The target is an Asp23/Gls24 family envelope stress response protein from Pseudonocardia.

Target sequence: MTSPDAPSAQPGTSAPRETAEAVAAAVLAHPEVERLDGGPFGAVASYLPGHRLLGVRVGGPGEPTEVAVVVRFGTPLPALADEVAARVRAVLGPVPVDVTFADVVLPAAAEAC

Starting antibody Fv, numbered sequentially along each chain: VH: QVQLQQSDAELVKPGASVKISCKASGYTYTGVVIHWVKQKPEQGLEWIGYIYLGDGSTKYNEKFKGKATLTADKSSSTAYMQLNSLTSEDSAVYFCKMIPPAYWGQGTTLTVSS VL: DIVMTQSQKFMSTSLGNRVSVTCKASQNVDEFFAWFQQKPGQSPKTLIYSATSRHSGVPDRFTGSGSGTDFTLTINNVQSEDLAEYFCQQRFTGILTFGGGTKLEIK

The two are predicted to dock like this:
């Protein structure tokens, strides 16, 4: 039996900034997510040399990973939070995830009227 | 080491369909977004769409809806792009790319010739 | 759609010089921005991601700067192998758009 810590079919370990980018990409690919956002006062961000990645903060040991999103109106937010968290865990594994909804926007078709 | 291996070049007749593959390895298959990009000589890069390998959800550039269909096989970490009703305008090099960690496939040349 | 504009289609320089390639986004894209290098007959190679972070294996003479709408790739001490086309790209909403490219020639 392989060790419970042995990865299967997962990417190799990336630099911390590349890991935050992978989380961001997976979350942004959710059909109801419009964009990432830093949350209240920019509190959700990855701070790396000379830059930040708004909307994703990968947690250390014992800390949740935090994501903040702007989402499209329509999907009940508790269900959407679960779906976003699943996207985060698809990158990071079974970690705690906190999802913040920074804003809700109208669908583009409704705005065109 | 992350690699995106695309299928071989294709030479096809107008009106046919082709299916280009992009096998991703050296990484986890469940958190990967695969983008597809078209490049014609002297015309730059055009985004076609993406597929999320975790659940197969897709998004398309409106220009390519009806032309391109994106699918995936999660168990093999392979994304597919089918191009339909081919014309000479579809002759191009097609790339897959994975933004994190920002790798590009080697490209697949499609030649549509009568 | 977010339009990415590289106003300089061609640039020419000499070995050892410093050059700057510019890219302007039609709206704020924060740091969801990248630079790619493409040599003739090859696939693109990522140079800079997140606006200023060098990708693995990229020489430190390549630097990215800017955020929001105005971005610059600076190549210090230009080498003969830098003969290539340089593209910018944004991914602010997960949708990609690309600049038209800037061809760098070494005289």
């Amino acid at each position: 039996m392989t060790s419970p810590d042995a990865p299967s079919a997962q990417p190799g370990t990336s630099a911390p900034r590349e890991t935050a980018e992978a989380v961001a990409a997976a979350v942004l690919a959710h059909p109801e997510v419009e964009r990432l956002d830093g949350g209240p006062f920019g509190a959700v961000a990855s701070y790396l040399p000379g830059h930040r990645l708004l909307g994703v903060r990968v947690g250390g040991p014992g800390e949740p990973t935090e994501v903040a999103v702007v989402v499209r109106f329509g999907t009940p937010l508790p269900a959407l939070a679960d779906e976003v968290a699943a996207r985060v865990r698809a990158v990071l594994g079974p970690v705690p995830v906190d999802v913040t909804f920074a804003d809700v926007v109208l669908p583009a078709a409704a705005e065109a009227c | 080491q992350v690699q995106l291996q695309q299928s071989d070049a294709e030479l096809v007749k107008p009106g046919a369909s082709v299916k280009i593959s992009c096998k991703a390895s050296g990484y986890t298959y469940t958190g990967v977004v695969i983008h597809w990009v078209k490049q014609k000589p002297e015309q730059g890069l055009e985004w076609i769409g993406y597929i999320y390998l975790g659940d197969g959800s897709t998004k398309y550039n409106e220009k390519f809806k009806g032309k391109a269909t994106l699918t995936a096989d999660k168990s093999s970490s392979t994304a597919y792009m089918q191009l339909n009703s081919l014309t000479s305008e579809d002759s191009a090099v097609y790339f897959c790319k994975m933004i994190p960690p920002a790798y590009w496939g080697q490209g697949t040349t499609l030649t549509v010739s009568s | 759609d977010i339009v990415m504009t590289q106003s300089q289609k061609f640039m020419s320089t000499s070995l050892g010089n410093r050059v700057s390639v510019t890219c302007k986004a039609s709206q704020n894209v924060d740091e969801f921005f990248a630079w790619f290098q493409q040599k003739p007959g090859q696939s693109p190679k990522t140079l800079i991601y997140s606006a200023t972070s060098r990708h693995s294996g990229v020489p430190d003479r390549f630097t990215g700067s800017g955020s929001g709408t105005d971005f610059t790739l600076t190549i210090n001490n230009v080498q003969s192998e830098d003969l290539a086309e340089y593209f910018c790209q944004q991914r602010f909403t997960g949708i990609l758009t690309f600049g038209g490219g800037t061809k760098l020639e070494i005289k």

All structures and outcomes here come from computation, and none reflects a measured affinity.

## Variant 1

VL T52R + G94Y makes the modelled interaction weaker. In CDR-L3, VL G94 only grazes target L28, whereas the tyrosine lies against target A25 and L28. In CDR-L2, the arginine gives up the threonine's faint contact with target G50 and H51 and finds no steady partner.

The pose also shifts, and target E21 loses both its packing with VL Y49 and its hydrogen bond with VL S50. These losses may outweigh the new packing, though either change could be responsible. The starting design remains the parent.

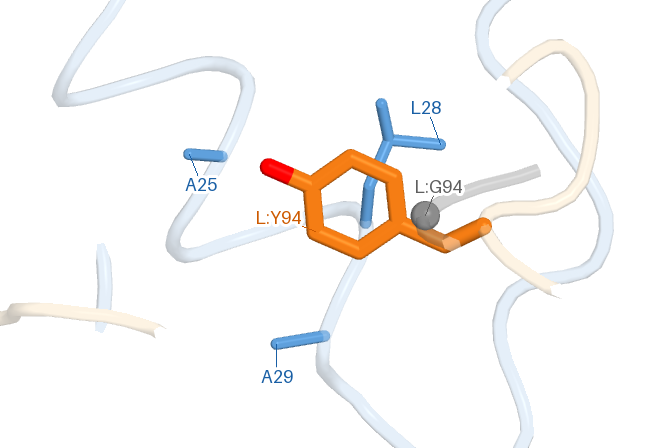
VL G94Y beside target A25, L28 and A29, with the old residue in gray, the new one in orange and the target in blue. Dashes in these pictures mark polar contacts in a single prediction; the text follows the consensus of the predictions, so the two can differ.

## Variant 2

With VH Y52N + VL T52R, computed binding goes down sharply. No reliable pose emerges, so the new contacts are unknown. In the parent, VH Y52 of CDR-H2 rests on the helical target residues A26, A29 and R87, a surface that small, polar asparagine would probably cover poorly. VL T52R also appeared in the milder setback of variant 1, which casts suspicion on the asparagine without isolating it. Neither change is kept.

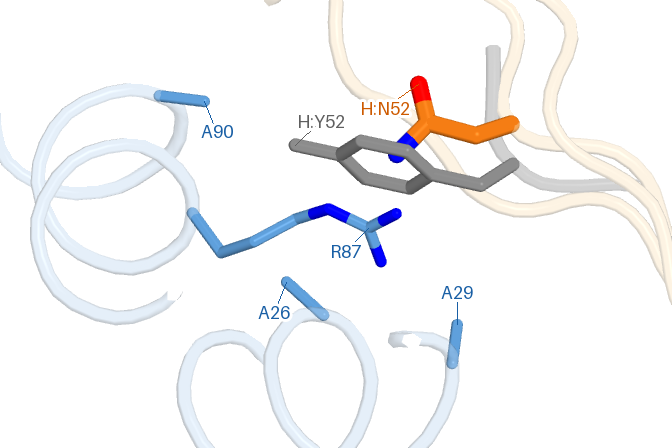
VH Y52N, laid onto the parent's pose, near target A26, A29, R87 and A90.

## Variant 3

VL S50F + T52I is predicted to bind more weakly. Both CDR-L2 positions gain packing: the phenylalanine against target E21, L48, H51 and L53, and the isoleucine against target G50 and H51, which threonine only brushed. However, the hydrogen bond from VL S50 to target E21 is gone. Replacing a hydroxyl with a nonpolar ring beside a carboxylate may cost more than the packing returns, but the changes are not tested separately. The parent stays.

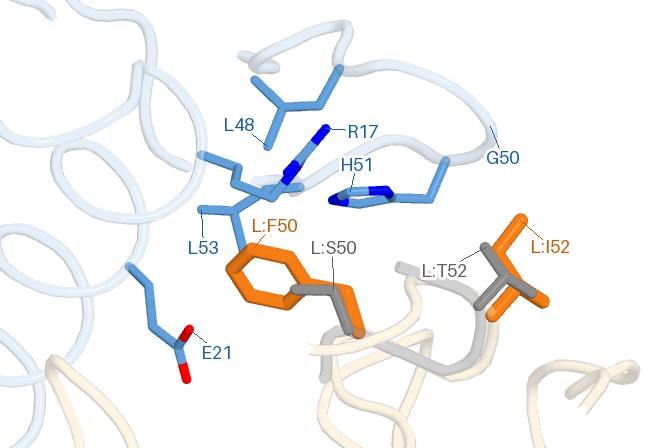
VL S50F + T52I with target R17, E21, L48, G50, H51 and L53.

## Variant 4

VL F92Y leaves computed binding about the same. Either ring at this CDR-L3 position lies against R35 on a target strand. An aromatic face suits arginine's long, flat-ended side chain, and the added hydroxyl makes no new contact in this model. The change is not taken up here.

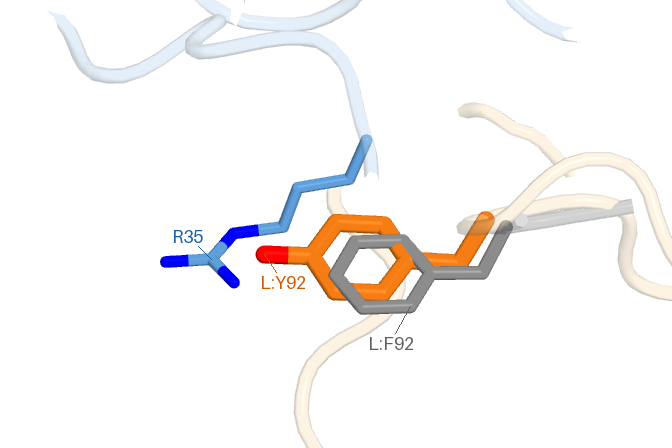
VL F92Y next to target R35.

## Variant 5

VL R91M is computed to be unfavorable. The CDR-L3 arginine forms a salt bridge with target E21, while the neutral methionine packs on target A25 instead, and the pose shifts. In this parent, the charge pair may help position the binder on the helix in a way that the nonpolar contact does not. The parent keeps its arginine.

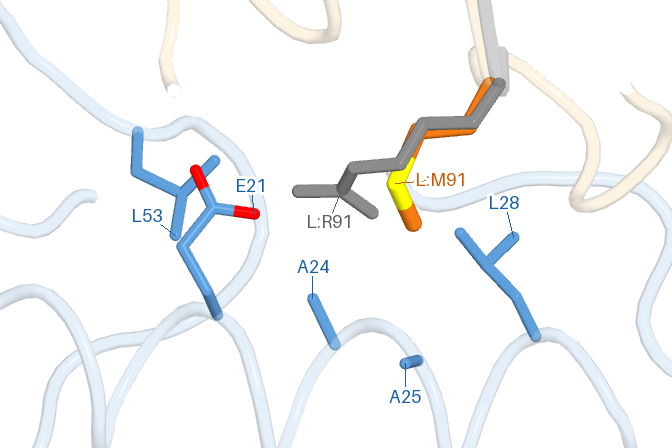
VL R91M among target E21, A24, A25, L28 and L53.

## Variant 6

VH Y29H makes the modelled interaction stronger. The CDR-H1 tyrosine has no lasting contact with the target, but histidine settles against A22 and V91, both in target helices. Its smaller ring may fit more easily against these short nonpolar side chains. This variant becomes the parent.

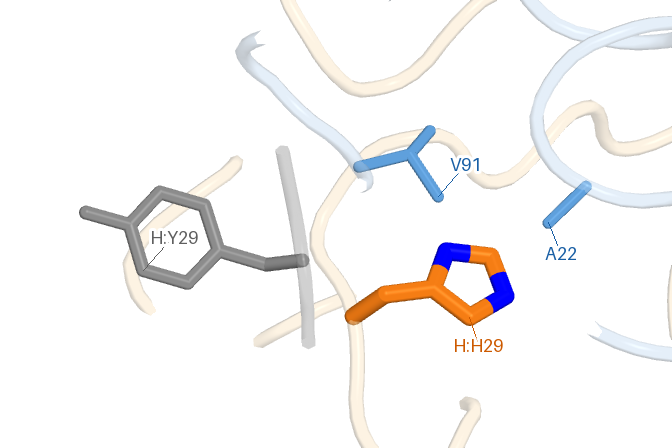
VH Y29H near target A22 and V91, with the earlier binder laid onto the new pose.

## Variant 7

VH H29F is expected to give a weaker binder. Phenylalanine meets the same target residues as histidine, A22 and V91. Elsewhere, VH P101 gains packing on target E18 while VH P100 leaves target A25, and a hydrogen bond to the target G50 backbone passes from VL T52 to VL S53.

These exchanges do not clearly explain the drop. Since histidine outperforms both tyrosine and phenylalanine, its compact size or ring nitrogens may matter more than hydrophobicity. VH H29 stays.

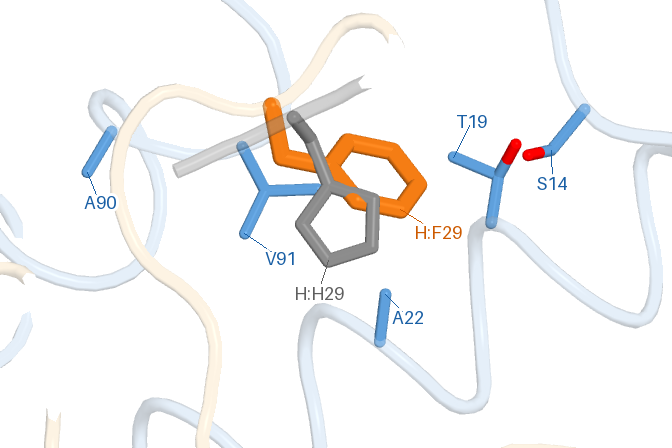
VH H29F with target S14, T19, A22, A90 and V91.

## Variant 8

Computed binding falls steeply with VL T93W. The parent's CDR-L3 threonine sits against E34 on a target strand, and with tryptophan the model cannot place the binder with confidence. The bulky indole may not fit where a small polar side chain does, although there is no dependable structure to confirm this. The change is dropped.

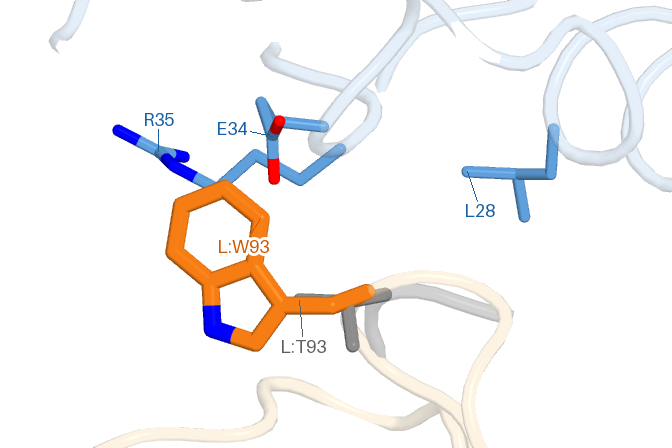
VL T93W near target L28, E34 and R35.

## Variant 9

For VH G31V + S57Q, the modelled interaction gets weaker. VH G31 in CDR-H1 lightly touches target A22, A26, A90 and V91. Valine packs only on A90, and neighboring VH T30 loses its hydrogen bond to that residue's backbone. In CDR-H2, glutamine keeps the serine's packing on target P31 but not its hydrogen bond to target R87.

Larger side chains may disturb the close approach these bonds need, though the cost cannot be divided between the changes. The parent is unchanged.

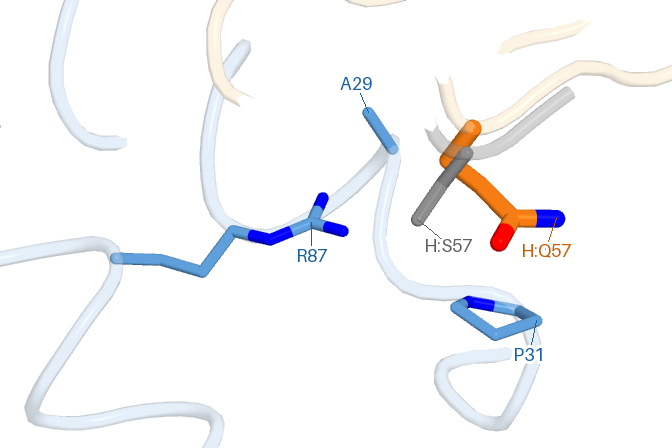
VH S57Q beside target A29, P31 and R87.

## Variant 10

VL Y49R is predicted to bind far more weakly, and it yields no trustworthy pose. Although VL Y49 is a framework residue, its ring packs on target R17 and E21. Arginine could in principle pair with E21, but it also removes the aromatic surface and puts a positive charge near R17. Either effect might account for the result. The tyrosine is retained.

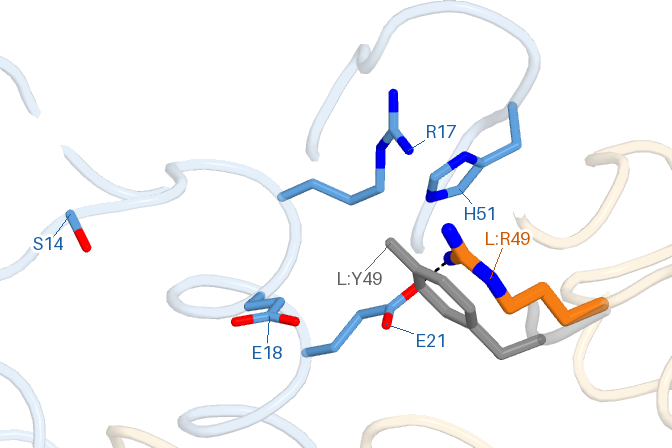
VL Y49R with target S14, R17, E18, E21 and H51.

## Variant 11

VH Y50L + Y52L makes little difference to computed binding. The CDR-H2 leucines preserve the tyrosines' packing, VH L50 on target A29 and VH L52 on target A26 and R87, although position 50 loses its hydrogen bond to the A29 backbone.

Around them, VH G31 gains a backbone hydrogen bond with target A90. VH K59 leaves the like-charged target R72 and bonds to the backbone of target L28 and H30. Packing is lost between VH P100 and target A25, and between VL Y49 and target E21. The gains and losses appear to balance, suggesting that this patch needs nonpolar bulk more than aromatic rings specifically. The parent stays.

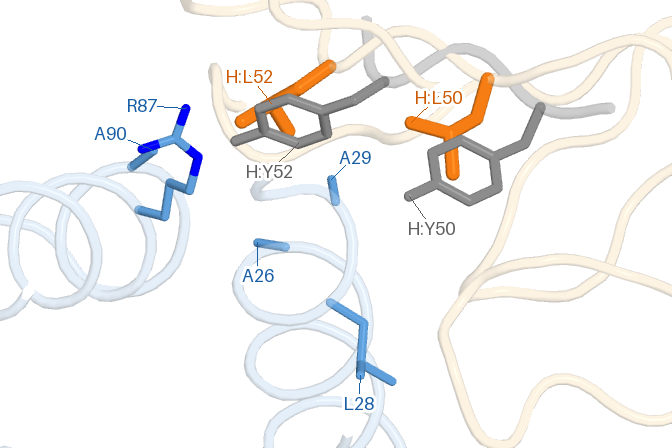
VH Y50L + Y52L against target A26, L28, A29, R87 and A90.

## Variant 12

With VH V32P, computed binding goes down. Neither residue at this CDR-H1 position makes steady contact with the target, and the only contact difference is a new hydrogen bond from VL Y49 to target R17. The contacts therefore do not explain the outcome. Proline restricts the backbone and lacks an amide hydrogen, so it may alter the loop's shape. The valine remains.

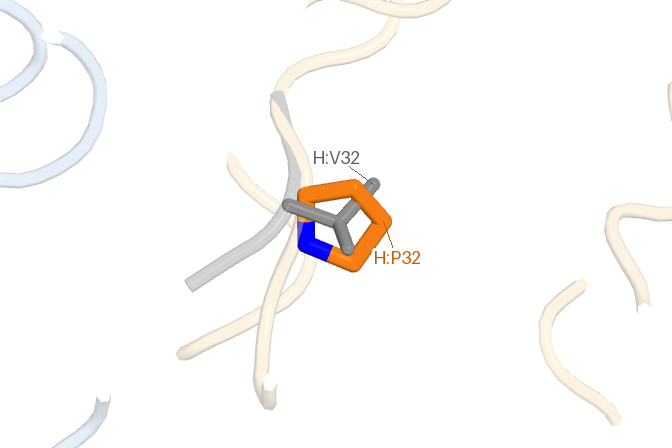
VH V32P, with no target residue close enough to be drawn.

## Variant 13

VH P100F + VL F92Y is predicted to bind more tightly. In CDR-H3, proline packs on target E21, A22 and A25. Phenylalanine keeps E21 and A22 and reaches target E18, while VH I99 takes over the contact with A25. VL Y92 still lies against target R35 and now also forms a hydrogen bond with it.

VL F92Y alone was neutral in an earlier parent, so broader coverage of the helix by phenylalanine is a plausible source of the gain. The new hydrogen bond may contribute too. Both changes enter the parent.

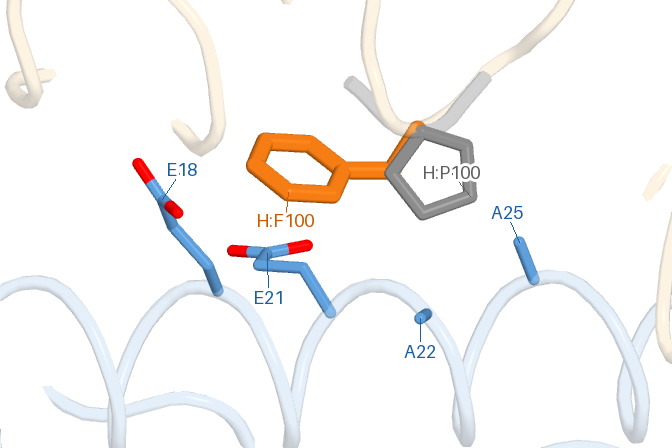
VH P100F over target E18, E21, A22 and A25.

## Variant 14

VH F100V + VL Y92N is computed to be strongly unfavorable. Valine holds on to target E21 and A22 but no longer reaches E18. Asparagine only skims target L28 and R35, without the tyrosine's packing or hydrogen bond. Other VL packing disappears too: D30 on target L54, Y49 on target E21 and T93 on target E34.

Removing both rings seems to loosen the interface across the helix and the strands, though their separate shares are unknown. The parent keeps both.

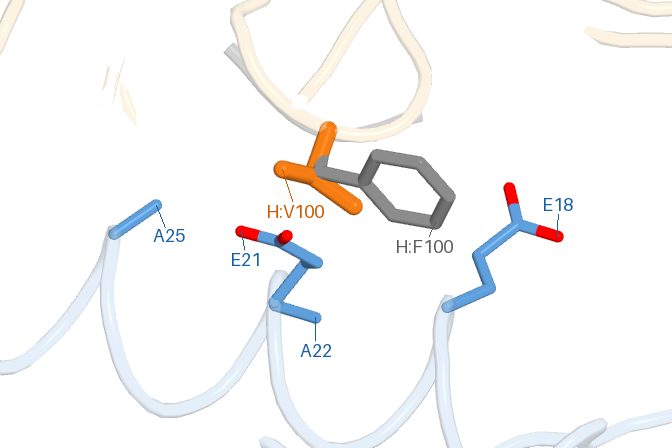
VH F100V over target E18, E21, A22 and A25.

## Variant 15

VH A102Q + VL R91M is expected to be a stronger binder. Neither alanine nor glutamine at VH 102, in CDR-H3, has a steady target contact. VL M91 gives up the salt bridge with target E21 and only brushes target L28. Elsewhere, VH H29 gains packing on target A22, VH V33 on target A25 and VH Y52 on target A26. VH T30 loses its hydrogen bonds to the target A90 backbone, and VH I99 leaves A25.

VL R91M alone was unfavorable in variant 5, so its effect may depend on context, such as the ring now at VH 100, or the glutamine may compensate indirectly. The contacts do not settle this. Both changes are carried forward.

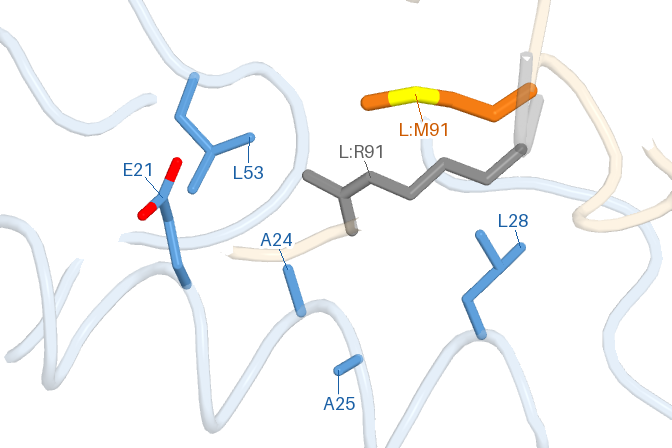
VL R91M with target E21, A24, A25, L28 and L53.

## Final design

Variant 15 is the best overall and is predicted to bind far more tightly than the start, with a confidently modelled interface. It carries VH Y29H + P100F + A102Q and VL R91M + F92Y.

Final sequence: VH: QVQLQQSDAELVKPGASVKISCKASGYTHTGVVIHWVKQKPEQGLEWIGYIYLGDGSTKYNEKFKGKATLTADKSSSTAYMQLNSLTSEDSAVYFCKMIFPQYWGQGTTLTVSS VL: DIVMTQSQKFMSTSLGNRVSVTCKASQNVDEFFAWFQQKPGQSPKTLIYSATSRHSGVPDRFTGSGSGTDFTLTINNVQSEDLAEYFCQQMYTGILTFGGGTKLEIK

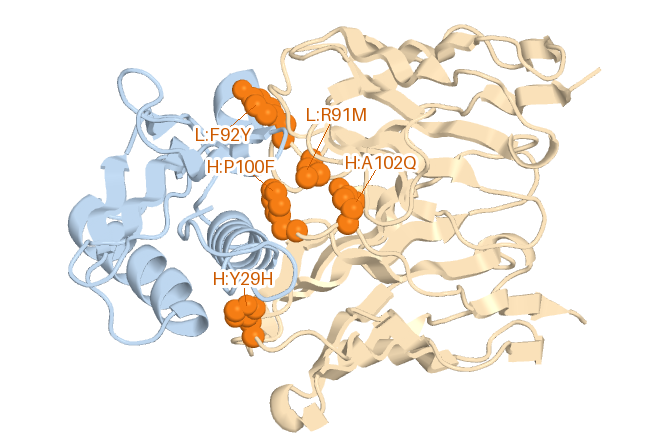
The final complex, with the target in pale blue, the binder in pale orange and side chains that differ from the start as orange spheres.

## What the target wants

The predictions favor nonpolar coverage of the target's alanine-rich helix. In the final model, the ring of VH F100 spans target E21, A24, A25, L36 and L53, and VH V33 covers A25 and A29. VH 50 and 52 need bulk against target A26, A29 and R87, supplied about equally well by paired tyrosines or leucines. At VH 29, facing target A22 and V91, histidine is preferred to the larger rings tried.

The target's arginines are met by rings and polar partners. VL Y49 packs on and hydrogen-bonds to R17, and VL Y92 does the same with R35. VH D55 and S57 engage R87, while VL E31 forms a salt bridge with R52. Nearby, VL F32 covers target L36 and L54, and the small VL S50 and S53 sit against target H51.

The predictions disfavor arginine at VL 49, tryptophan at VL 93, proline at VH 32, and shrinking VH 100 and VL 92 together. Variants that add bulk while losing hydrogen bonds to target E21, R87 or A90 also fare worse. The salt bridge from VL 91 to target E21 appears useful in the starting design, but the best-scoring combination does without it.